Mutating a minibinder against a peroxiredoxin

The target is a thioredoxin-dependent peroxiredoxin from Betaproteobacteria.

Target sequence: MQIDDFVAAATSGKTVKLSELRGKRVLVYFYPKDDTPGCTVEGMDFSRLYAEFQALNCEIFGVSRDSLSSHEKFKCKLEMPFELLSDPDEVLCKQFDVMKLKNSYGKEVMGVERSTFLFDEAGQLLQAWRGVKSAEHAQSVLDYLKSL

Starting binder sequence: RELTPEEKYQLRKRGNAIRQDLLYRVARARRRGEDTPAARARAVAFLKRVIALFESLGVDPDGDDPPDDDQ

Computed backbone of the complex, before any changes:
């Protein structure tokens, strides 16, 4: 998978473009939906660990298909210290190949597979985690960063 | 035993209620100056146990809500 750049609308009135973040590590985590139990745990864990990510020169962005309005409320509720990217047209989801068929109450539906991507300071994809569970994921990413 | 779609829906709704109560308690603690990292960690740990239960029962903790009146 080749990711040269991306651009997305973000919370706090920002636009995030990967090519403008050279010199920093960039972590992008995709989650299914704002305001679910799993996404709340993951968001709170990344928020709790954010200072440690910053100490390792790593910025964090969360991504889902929800609107900016939904993201602003979700970010506020969890007091997230990082921005959320809005992908309602699935542009980033398709680029990162995170859409998967899943079983929802006996029906097949398309949804976002919880996945995380780490870019190095030069914008190269360094590591990817696909199909992860919410409960312990943020710590496992931090442990990986510490091992470098 | 496999849960029915209705049972899965009810558990998912209860998970959301637990999540909302957690966030309410965190916001209240912050307004009172009682919001600590330890208190947040305990609340998150409780929700993690709920998520683990959901996963063991085949309930997607991030799943869409089904309609309430499909009966």
């Amino acid at each position: 998978m080749q990711i040269d750049d991306f651009v997305a609308a973000a919370t706090s009135g920002k636009t995030v473009k990967l090519s403008e973040l050279r010199g920093k590590r960039v972590l992008v985590y995709f989650y299914p939906k704002d305001d679910t139990p799993g996404c709340t745990v993951e968001g709170m864990d990344f928020s709790r660990l954010y200072a440690e990510f910053q100490a390792l020169n790593c910025e964090i962005f969360g991504v889902s298909r929800d609107s900016l309005s939904s993201h602003e409320k979700f970010k506020c509720k969890l007091e997230m210290p990082f921005e959320l990217l809005s992908d309602p047209d699935e542009v980033l989801c398709k680029q990162f190949d995170v859409m998967k068929l899943k079983n929802s109450y006996g029906k097949e539906v398309m949804g976002v597979e919880r996945s995380t991507f780490l870019f190095d300071e030069a914008g190269q994809l360094l590591q990817a985690w696909r199909g992860v569970k919410s409960a312990e994921h943020a710590q496992s990413v931090l442990d990986y960063l510490k091992s470098l | 035993r496999e849960l029915t779609p209705e049972e899965k829906y009810q558990l998912r709704k209860r998970g959301n209620a637990i999540r909302q109560d957690l966030l309410y308690r965190v916001a209240r603690a912050r307004r009172r100056g009682e919001d600590t990292p330890a208190a947040r960690a305990r609340a998150v740990a409780f929700l993690k146990r709920v998520i683990a239960l959901f996963e063991s029962l085949g309930v997607d903790p991030d799943g869409d809500d089904p309609p309430d009146d499909d009966q």

Every structure here, and every gain, loss or tie in binding, is a computed estimate rather than a measurement.

1. The starting binder is the first template. Its Ile51, in helix 2, touches target Pro37 and Val41, while loop residues Gly63 and Asp65 make no steady contact. Would Ile51→Val + Gly63→Asp + Asp65→Arg hurt its grip? Yes, predicted binding weakens, so the template stays. Both new loop residues hydrogen-bond to target Ser104, but Val51 loses Val41 and two hydrogen bonds disappear elsewhere, which may outweigh the gains.

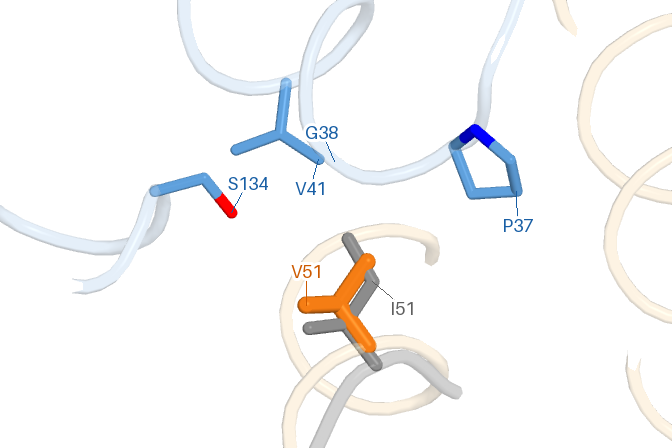
Ile51→Val near target Pro37 and Val41, with the old side chain gray, the new one orange and target residues blue. Throughout, dashed lines are the polar contacts of just the one model drawn; the text goes by what most predictions agree on, which may be fewer bonds.

2. Binder Asn16, in helix 1, grazes target Asp35 and Pro37, Val44 in helix 2 meets target Met44, and Asp65 has no steady partner. What does Asn16→His + Val44→Phe + Asp65→Arg do to the interaction? It loosens in the model. His16 reaches Pro37, Phe44 finds no partner beyond Met44, and Arg65 stays unengaged. These contacts do not explain the loss.

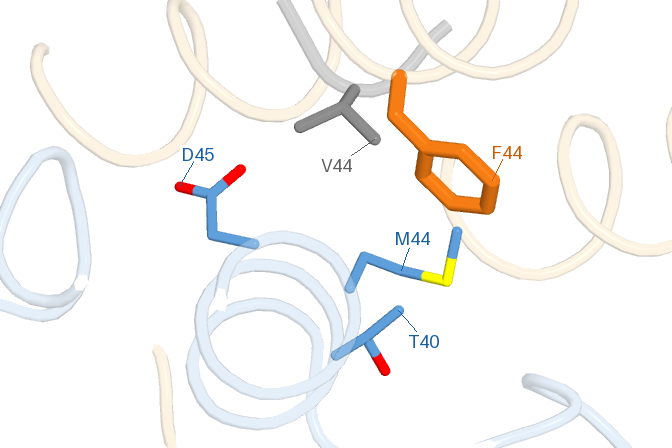
Val44→Phe beside target Thr40, Met44 and Asp45.

3. In helix 1, Arg12 touches target Pro37 and Asn16 only skims the surface; the binder's own Pro37, in helix 2, makes no steady contact. Does Arg12→Tyr + Asn16→His + Pro37→Ala help or harm? It helps predicted binding, and this mutant becomes the template. Tyr12 brushes target Tyr105, Ala37 stays clear, and His16 rests on target Pro37 while hydrogen-bonding to the Asp35 backbone. That bond may contribute, though His16 also appeared in the weaker mutant 2.

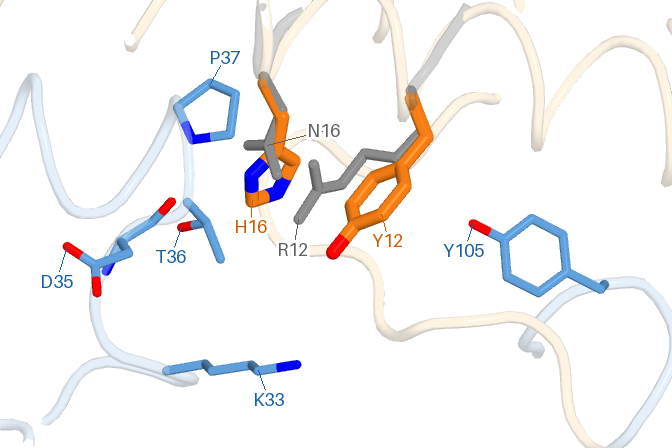
Arg12→Tyr + Asn16→His near target Asp35, Pro37 and Tyr105.

4. Arg19, in helix 1, forms a salt bridge with target Asp35 and hydrogen bonds to its backbone and Thr40, but lies near positive Lys77. Ile51 touches target Pro37 and Val41, and Gly63 grazes target Thr36. Would Arg19→Asn + Ile51→Val + Gly63→Asp hurt? No, predicted binding improves, and all three mutations enter the template. Asn19 keeps both hydrogen bonds without the repulsion, Val51 retains Pro37, and Asp63 engages target Lys102, Ser104 and Tyr105. The last two mutations also featured in the weaker mutant 1, so Asn19 or the changed background probably matters.

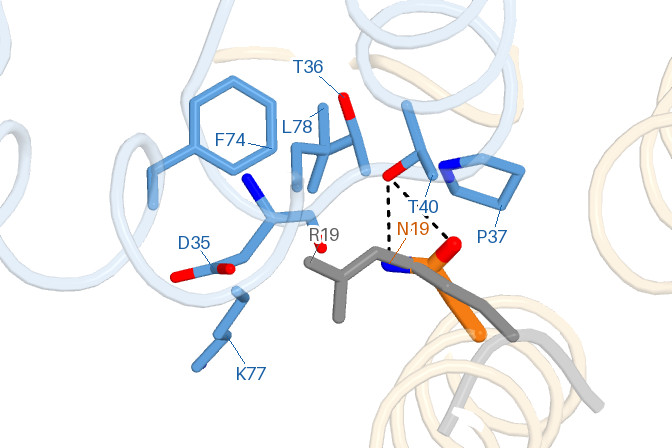
Arg19→Asn among target Asp35, Pro37, Thr40 and Lys77.

5. Arg30, in helix 1, pairs with target Glu79, Val51 touches target Pro37, and Asp63 engages target Lys102, Ser104 and Tyr105. What does Arg30→Glu + Val51→Leu + Asp63→Gln do? The modelled interaction loosens. Leu51 touches more of the target and Gln63 finds backbone hydrogen bonds, but two salt bridges vanish and Glu30 faces another acid. The charge changes are the likely cost.

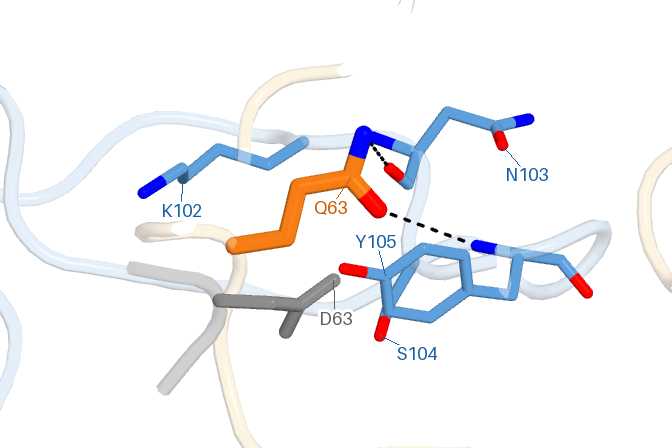
Asp63→Gln beside target Lys102, Asn103, Ser104 and Tyr105.

6. Arg40, in helix 2, meets target Met44 and Glu79. In the loop, Pro61 touches target Pro37, and Asp64 forms salt bridges with target Arg65 and Lys102. Does Arg40→Tyr + Pro61→Lys + Asp64→Asn help or harm? It greatly harms predicted binding. Tyr40 reaches target Leu78, but the salt bridges at 40 and 64 are gone, and Lys61 sits near positive target Arg114. Poorer charge matching probably outweighs the extra packing.

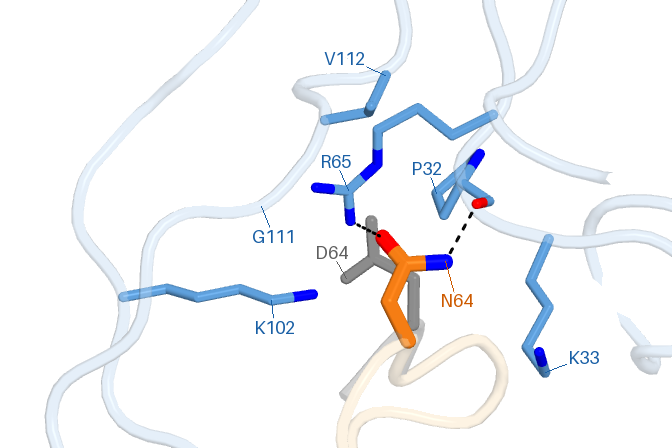
Asp64→Asn near target Pro32, Lys33, Arg65 and Lys102.

7. Val26, in helix 1, skims target Lys77 and Glu79. In helix 2, Val44 meets target Met44, and Lys48 touches target Val41 and pairs with Asp45 and Glu136. Would Val26→Asp + Val44→Ile + Lys48→Arg hurt? Yes, predicted binding falls sharply. Asp26 gains no partner, Ile44 keeps Met44, and the new arginine loses Glu136 while approaching the target's own Arg48. That less favorable charge arrangement may explain part of the drop.

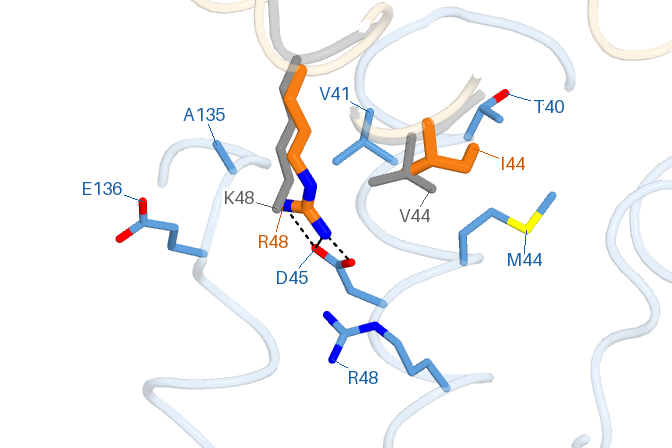
Lys48→Arg + Val44→Ile facing target Met44, Asp45, Arg48 and Glu136.

8. At either end of helix 1, Lys8 leans on target Tyr105 and Arg30 pairs with target Glu79. What does Lys8→Met + Arg30→Lys do? Nothing notable: the predicted interaction holds, and the template stays. Met8 still touches the ring and Lys30 keeps the salt bridge, suggesting that each preserves the chemistry its position needs.

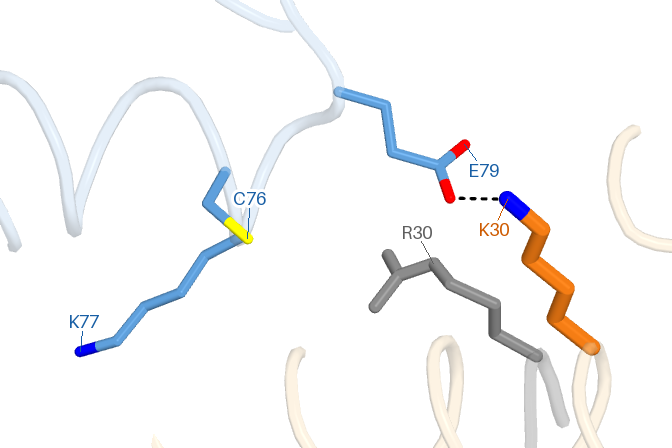
Arg30→Lys near target Lys77 and Glu79.

9. Val44 touches target Met44, the backbone of loop residue Asp60 hydrogen-bonds to target Tyr105, and Asp64 pairs with target Arg65 and Lys102. Does Val44→Ile + Asp60→Thr + Asp64→Tyr help or harm? Predicted binding suffers badly. Ile44 adds target Val41, but Thr60 disengages and Tyr64 trades its salt bridges for contact with Tyr105. Together with mutant 6, this suggests that 64 needs its negative charge.

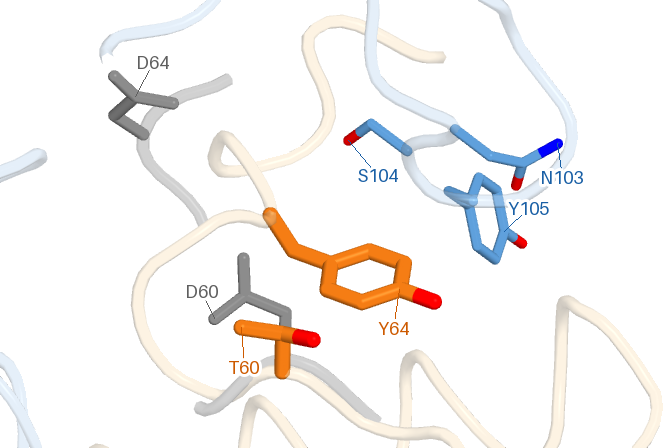
Asp64→Tyr + Asp60→Thr near target Ser104 and Tyr105, with the old binder laid onto the new pose.

10. Arg30 pairs with target Glu79, and loop residue Val59 grazes target Tyr105. Asp62 nestles against target Pro32, Thr36, Gly38 and Cys39, hydrogen-bonding to Thr36 and the Gly38 backbone and pairing with Arg114. Would Arg30→Leu + Val59→Ile + Asp62→Thr hurt? Yes, the computed weakening is large. Ile59 changes little, Leu30 cannot form a salt bridge, and Thr62 loses both hydrogen bonds and Arg114. A pocket lined with hydrogen-bond donors and a positive charge probably favors a carboxylate.

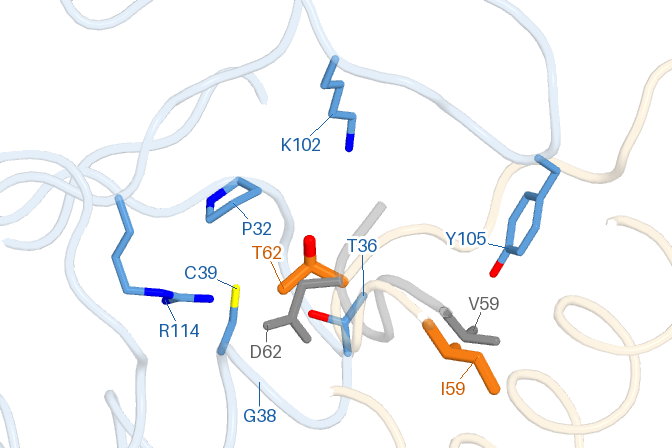
Asp62→Thr + Val59→Ile near target Thr36, Gly38, Tyr105 and Arg114.

11. Val26 lies at the edge of target Lys77 and Glu79, Asp62 occupies the Arg114 pocket, and Asp65 contacts target Ser104 and Val109. What does Val26→Leu + Asp62→Leu + Asp65→Ala do? The predicted interaction loosens greatly. Leu26 only brushes target Met44, Ala65 shifts to target Lys33, and Leu62 touches just Pro37. Leucine resembles aspartate in shape but cannot accept the pocket's hydrogen bonds, a likely source of the loss.

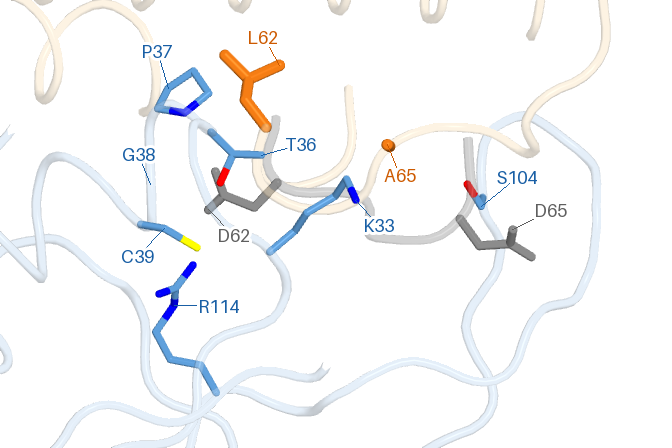
Asp62→Leu + Asp65→Ala near target Lys33, Pro37, Ser104 and Arg114.

12. In helix 1, Lys8 touches target Tyr105 and Leu23 lies against target Thr40, Lys77 and Leu78; Asp62 pairs with target Arg114. Does Lys8→Ile + Leu23→Glu + Asp62→Ser help or harm? It harms predicted binding severely. Ile8 loses contact, and Glu23 pairs with Lys77 but gives up Thr40 and Leu78 and nears negative target Asp35. Ser62 hydrogen-bonds in the pocket without the salt bridge, hinting that hydrogen bonds alone are insufficient.

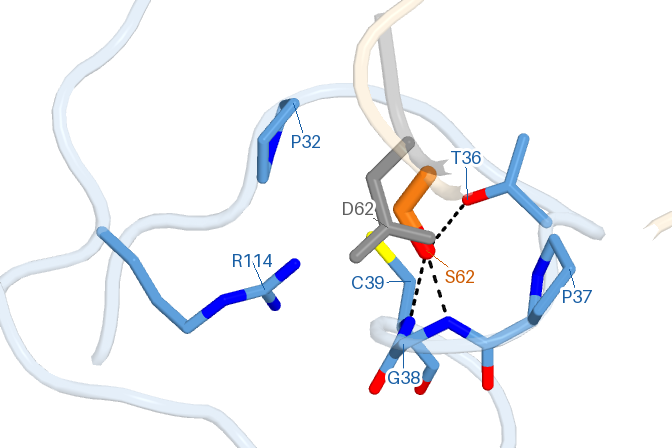
Asp62→Ser among target Thr36, Gly38, Cys39 and Arg114.

13. Asp62 sits by target Arg114, and Asp63 engages target Lys102, Ser104 and Tyr105. Would Asp62→Glu + Asp63→Thr hurt? Yes, binding is predicted to weaken. Glu62 keeps the pocket's hydrogen bonds and salt bridge, but Thr63 loses Lys102, as does the unchanged Asp64. The longer acid may displace the loop, or the missing charge at 63 may be responsible.

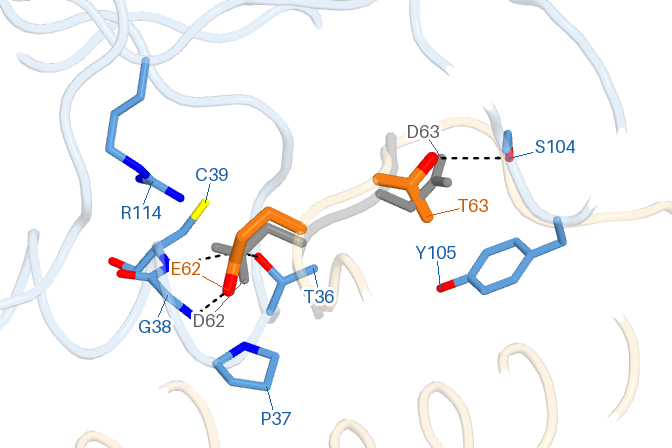
Asp62→Glu + Asp63→Thr near target Gly38, Ser104, Tyr105 and Arg114.

14. Leu23 covers target Thr40, Lys77 and Leu78, while Val26 hardly reaches Lys77 and Glu79. What does Leu23→Asn + Val26→Phe do? The modelled interaction becomes much looser. Phe26 reaches target Met44 and Leu78, but Asn23 keeps only Lys77. As with Glu23, a polar side chain seems a poor substitute for leucine on this partly nonpolar patch.

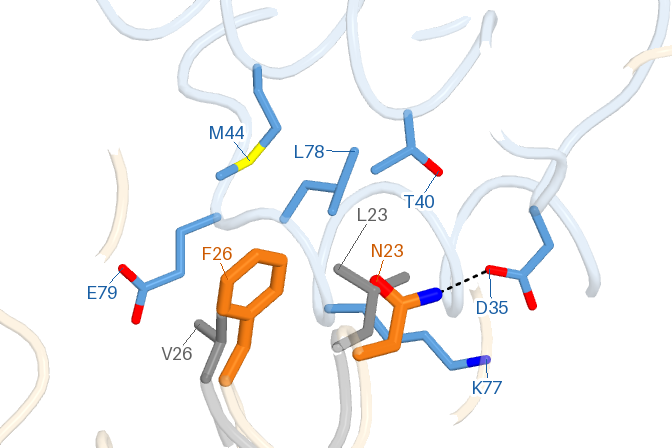
Leu23→Asn + Val26→Phe facing target Thr40, Met44, Lys77 and Leu78.

15. Phe46, in helix 2, has no steady target contact, while Asp65 touches target Val109 and hydrogen-bonds through its backbone to Ser104. Does Phe46→Val + Asp65→Arg help or harm? It helps predicted binding, giving a new template. Val46 stays off the interface, and Arg65 keeps Val109 while bonding to both the backbone and side chain of Ser104. Since Arg65 also appeared in the weaker mutants 1 and 2, any benefit probably depends on context, and Val46 may act indirectly.

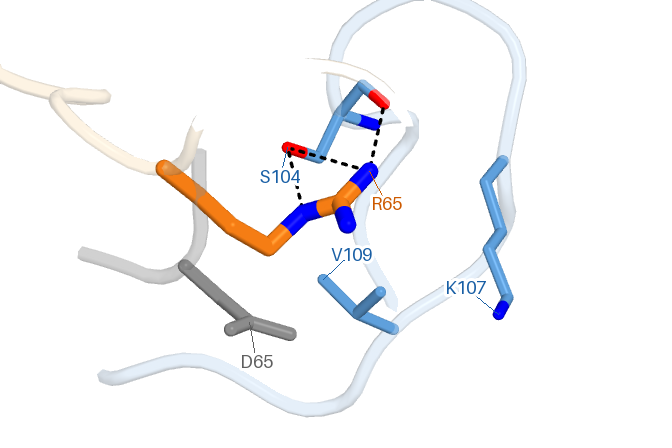
Asp65→Arg beside target Ser104, Lys107 and Val109.

16. In helix 2, Leu47 touches target Thr40 and Val51 touches target Pro37; Asp63 hydrogen-bonds to target Ser104 and Tyr105. Would Leu47→Ala + Val51→Ala + Asp63→Ala hurt? Yes, predicted binding drops steeply. Ala47 contacts Pro37 and Thr40, but Ala51 scarcely reaches the target and Ala63 meets Tyr105 without hydrogen bonds. Thinner packing and lost polar contacts could both contribute.

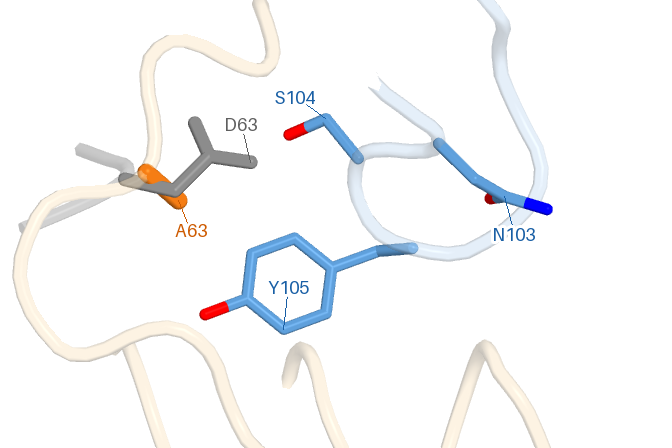
Asp63→Ala near target Asn103, Ser104 and Tyr105.

17. Val26 skims target Lys77 and Glu79, Leu47 meets target Thr40, and Asp60 grazes target Lys102 and Tyr105. What does Val26→Tyr + Leu47→Thr + Asp60→His do? It greatly loosens the predicted interaction. Tyr26 hydrogen-bonds to Glu79, Thr47 adds target Pro37 and Val41, and His60 bonds to target Asn103 and Tyr105. These gains do not explain the result, though binder Asn19 and Leu23 lose contacts, perhaps because helix 1 shifts.

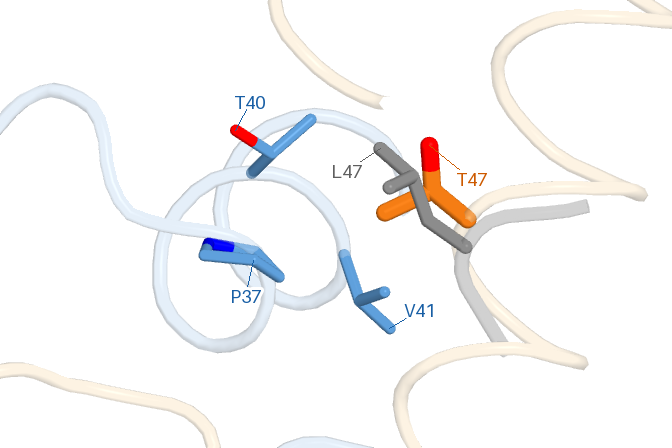
Leu47→Thr beside target Pro37, Thr40 and Val41.

18. Pro5, early in helix 1, rests on target Tyr105, and Asp62 holds its hydrogen bonds and salt bridge in the Arg114 pocket. Does Pro5→Ile + Asp62→Thr help or harm? It harms predicted binding. Ile5 keeps Tyr105, whereas Thr62 retains only target Pro32. With little change at 5, the missing carboxylate is the likelier cause.

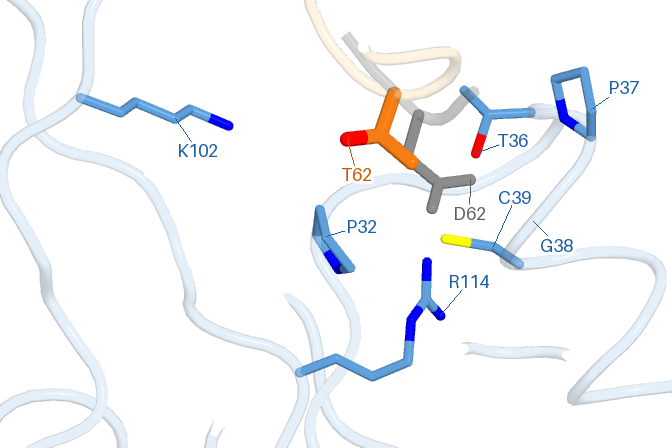
Asp62→Thr near target Pro32, Thr36, Gly38 and Arg114.

19. Pro5 touches target Tyr105, and Leu47 touches target Thr40. Would Pro5→Val + Leu47→Phe hurt? Yes, the model gives weaker binding. Val5 keeps its contact and Phe47 adds target Met44, but binder Asn19 loses target Pro37 and its bond to the Asp35 backbone. The ring may disturb a fit that suits leucine, since mutants with smaller residues here also fare worse.

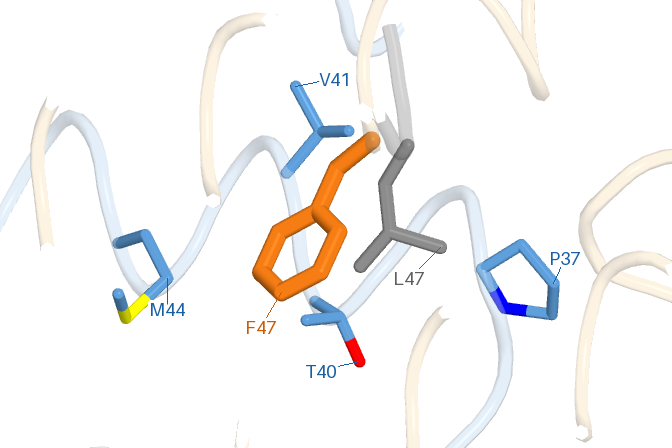
Leu47→Phe among target Pro37, Thr40, Val41 and Met44.

The best design is mutant 15, carrying Arg12→Tyr + Asn16→His + Arg19→Asn + Pro37→Ala + Phe46→Val + Ile51→Val + Gly63→Asp + Asp65→Arg. It is predicted to bind far better than the starting binder, with a confidently modelled interface.

Final sequence: RELTPEEKYQLYKRGHAINQDLLYRVARARRRGEDTAAARARAVAVLKRVVALFESLGVDPDDDRPPDDDQ

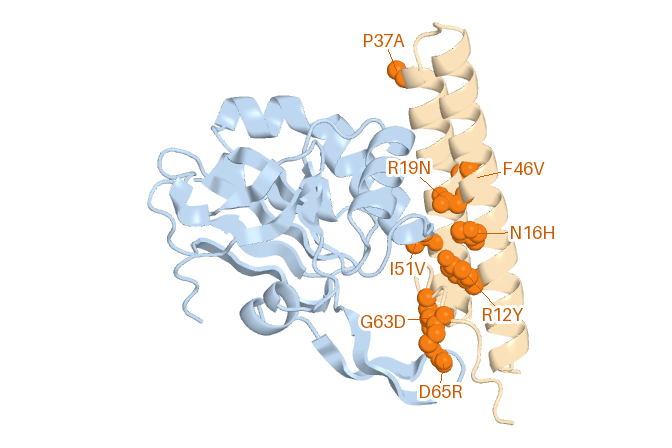
The final complex, with the target pale blue, the binder pale orange and side chains that differ from the start as orange spheres.

What does this target want? Although no mutation is tested alone, the predictions most consistently favor aspartate at binder position 62, accepting hydrogen bonds from target Thr36, Gly38 and Cys39 and pairing with Arg114. They also favor aspartates at 63, for target Ser104, and at 64, for nearby positive residues (Lys33 in the final model). In this setting, Arg65 adds hydrogen bonding to Ser104.

On the binder's helices, the predictions favor His16 and Asn19 against the target's Asp35 backbone, and aliphatic Leu23, Val44, Leu47 and Val51 over target Pro37, Thr40, Met44 and Leu78. Positive residues at 30 and 40 suit target Glu79, with lysine tolerated at 30, and Lys48 suits target Asp45 and Glu136. Binder residues 5, 8 and 9 lean on target Tyr105.

The predictions argue against replacing the aspartates at 62 to 64, putting a polar residue at 23 or an acid at 30, and exchanging Val26, Val44 or Leu47 for the alternatives tried, even when the newcomer touches more of the target.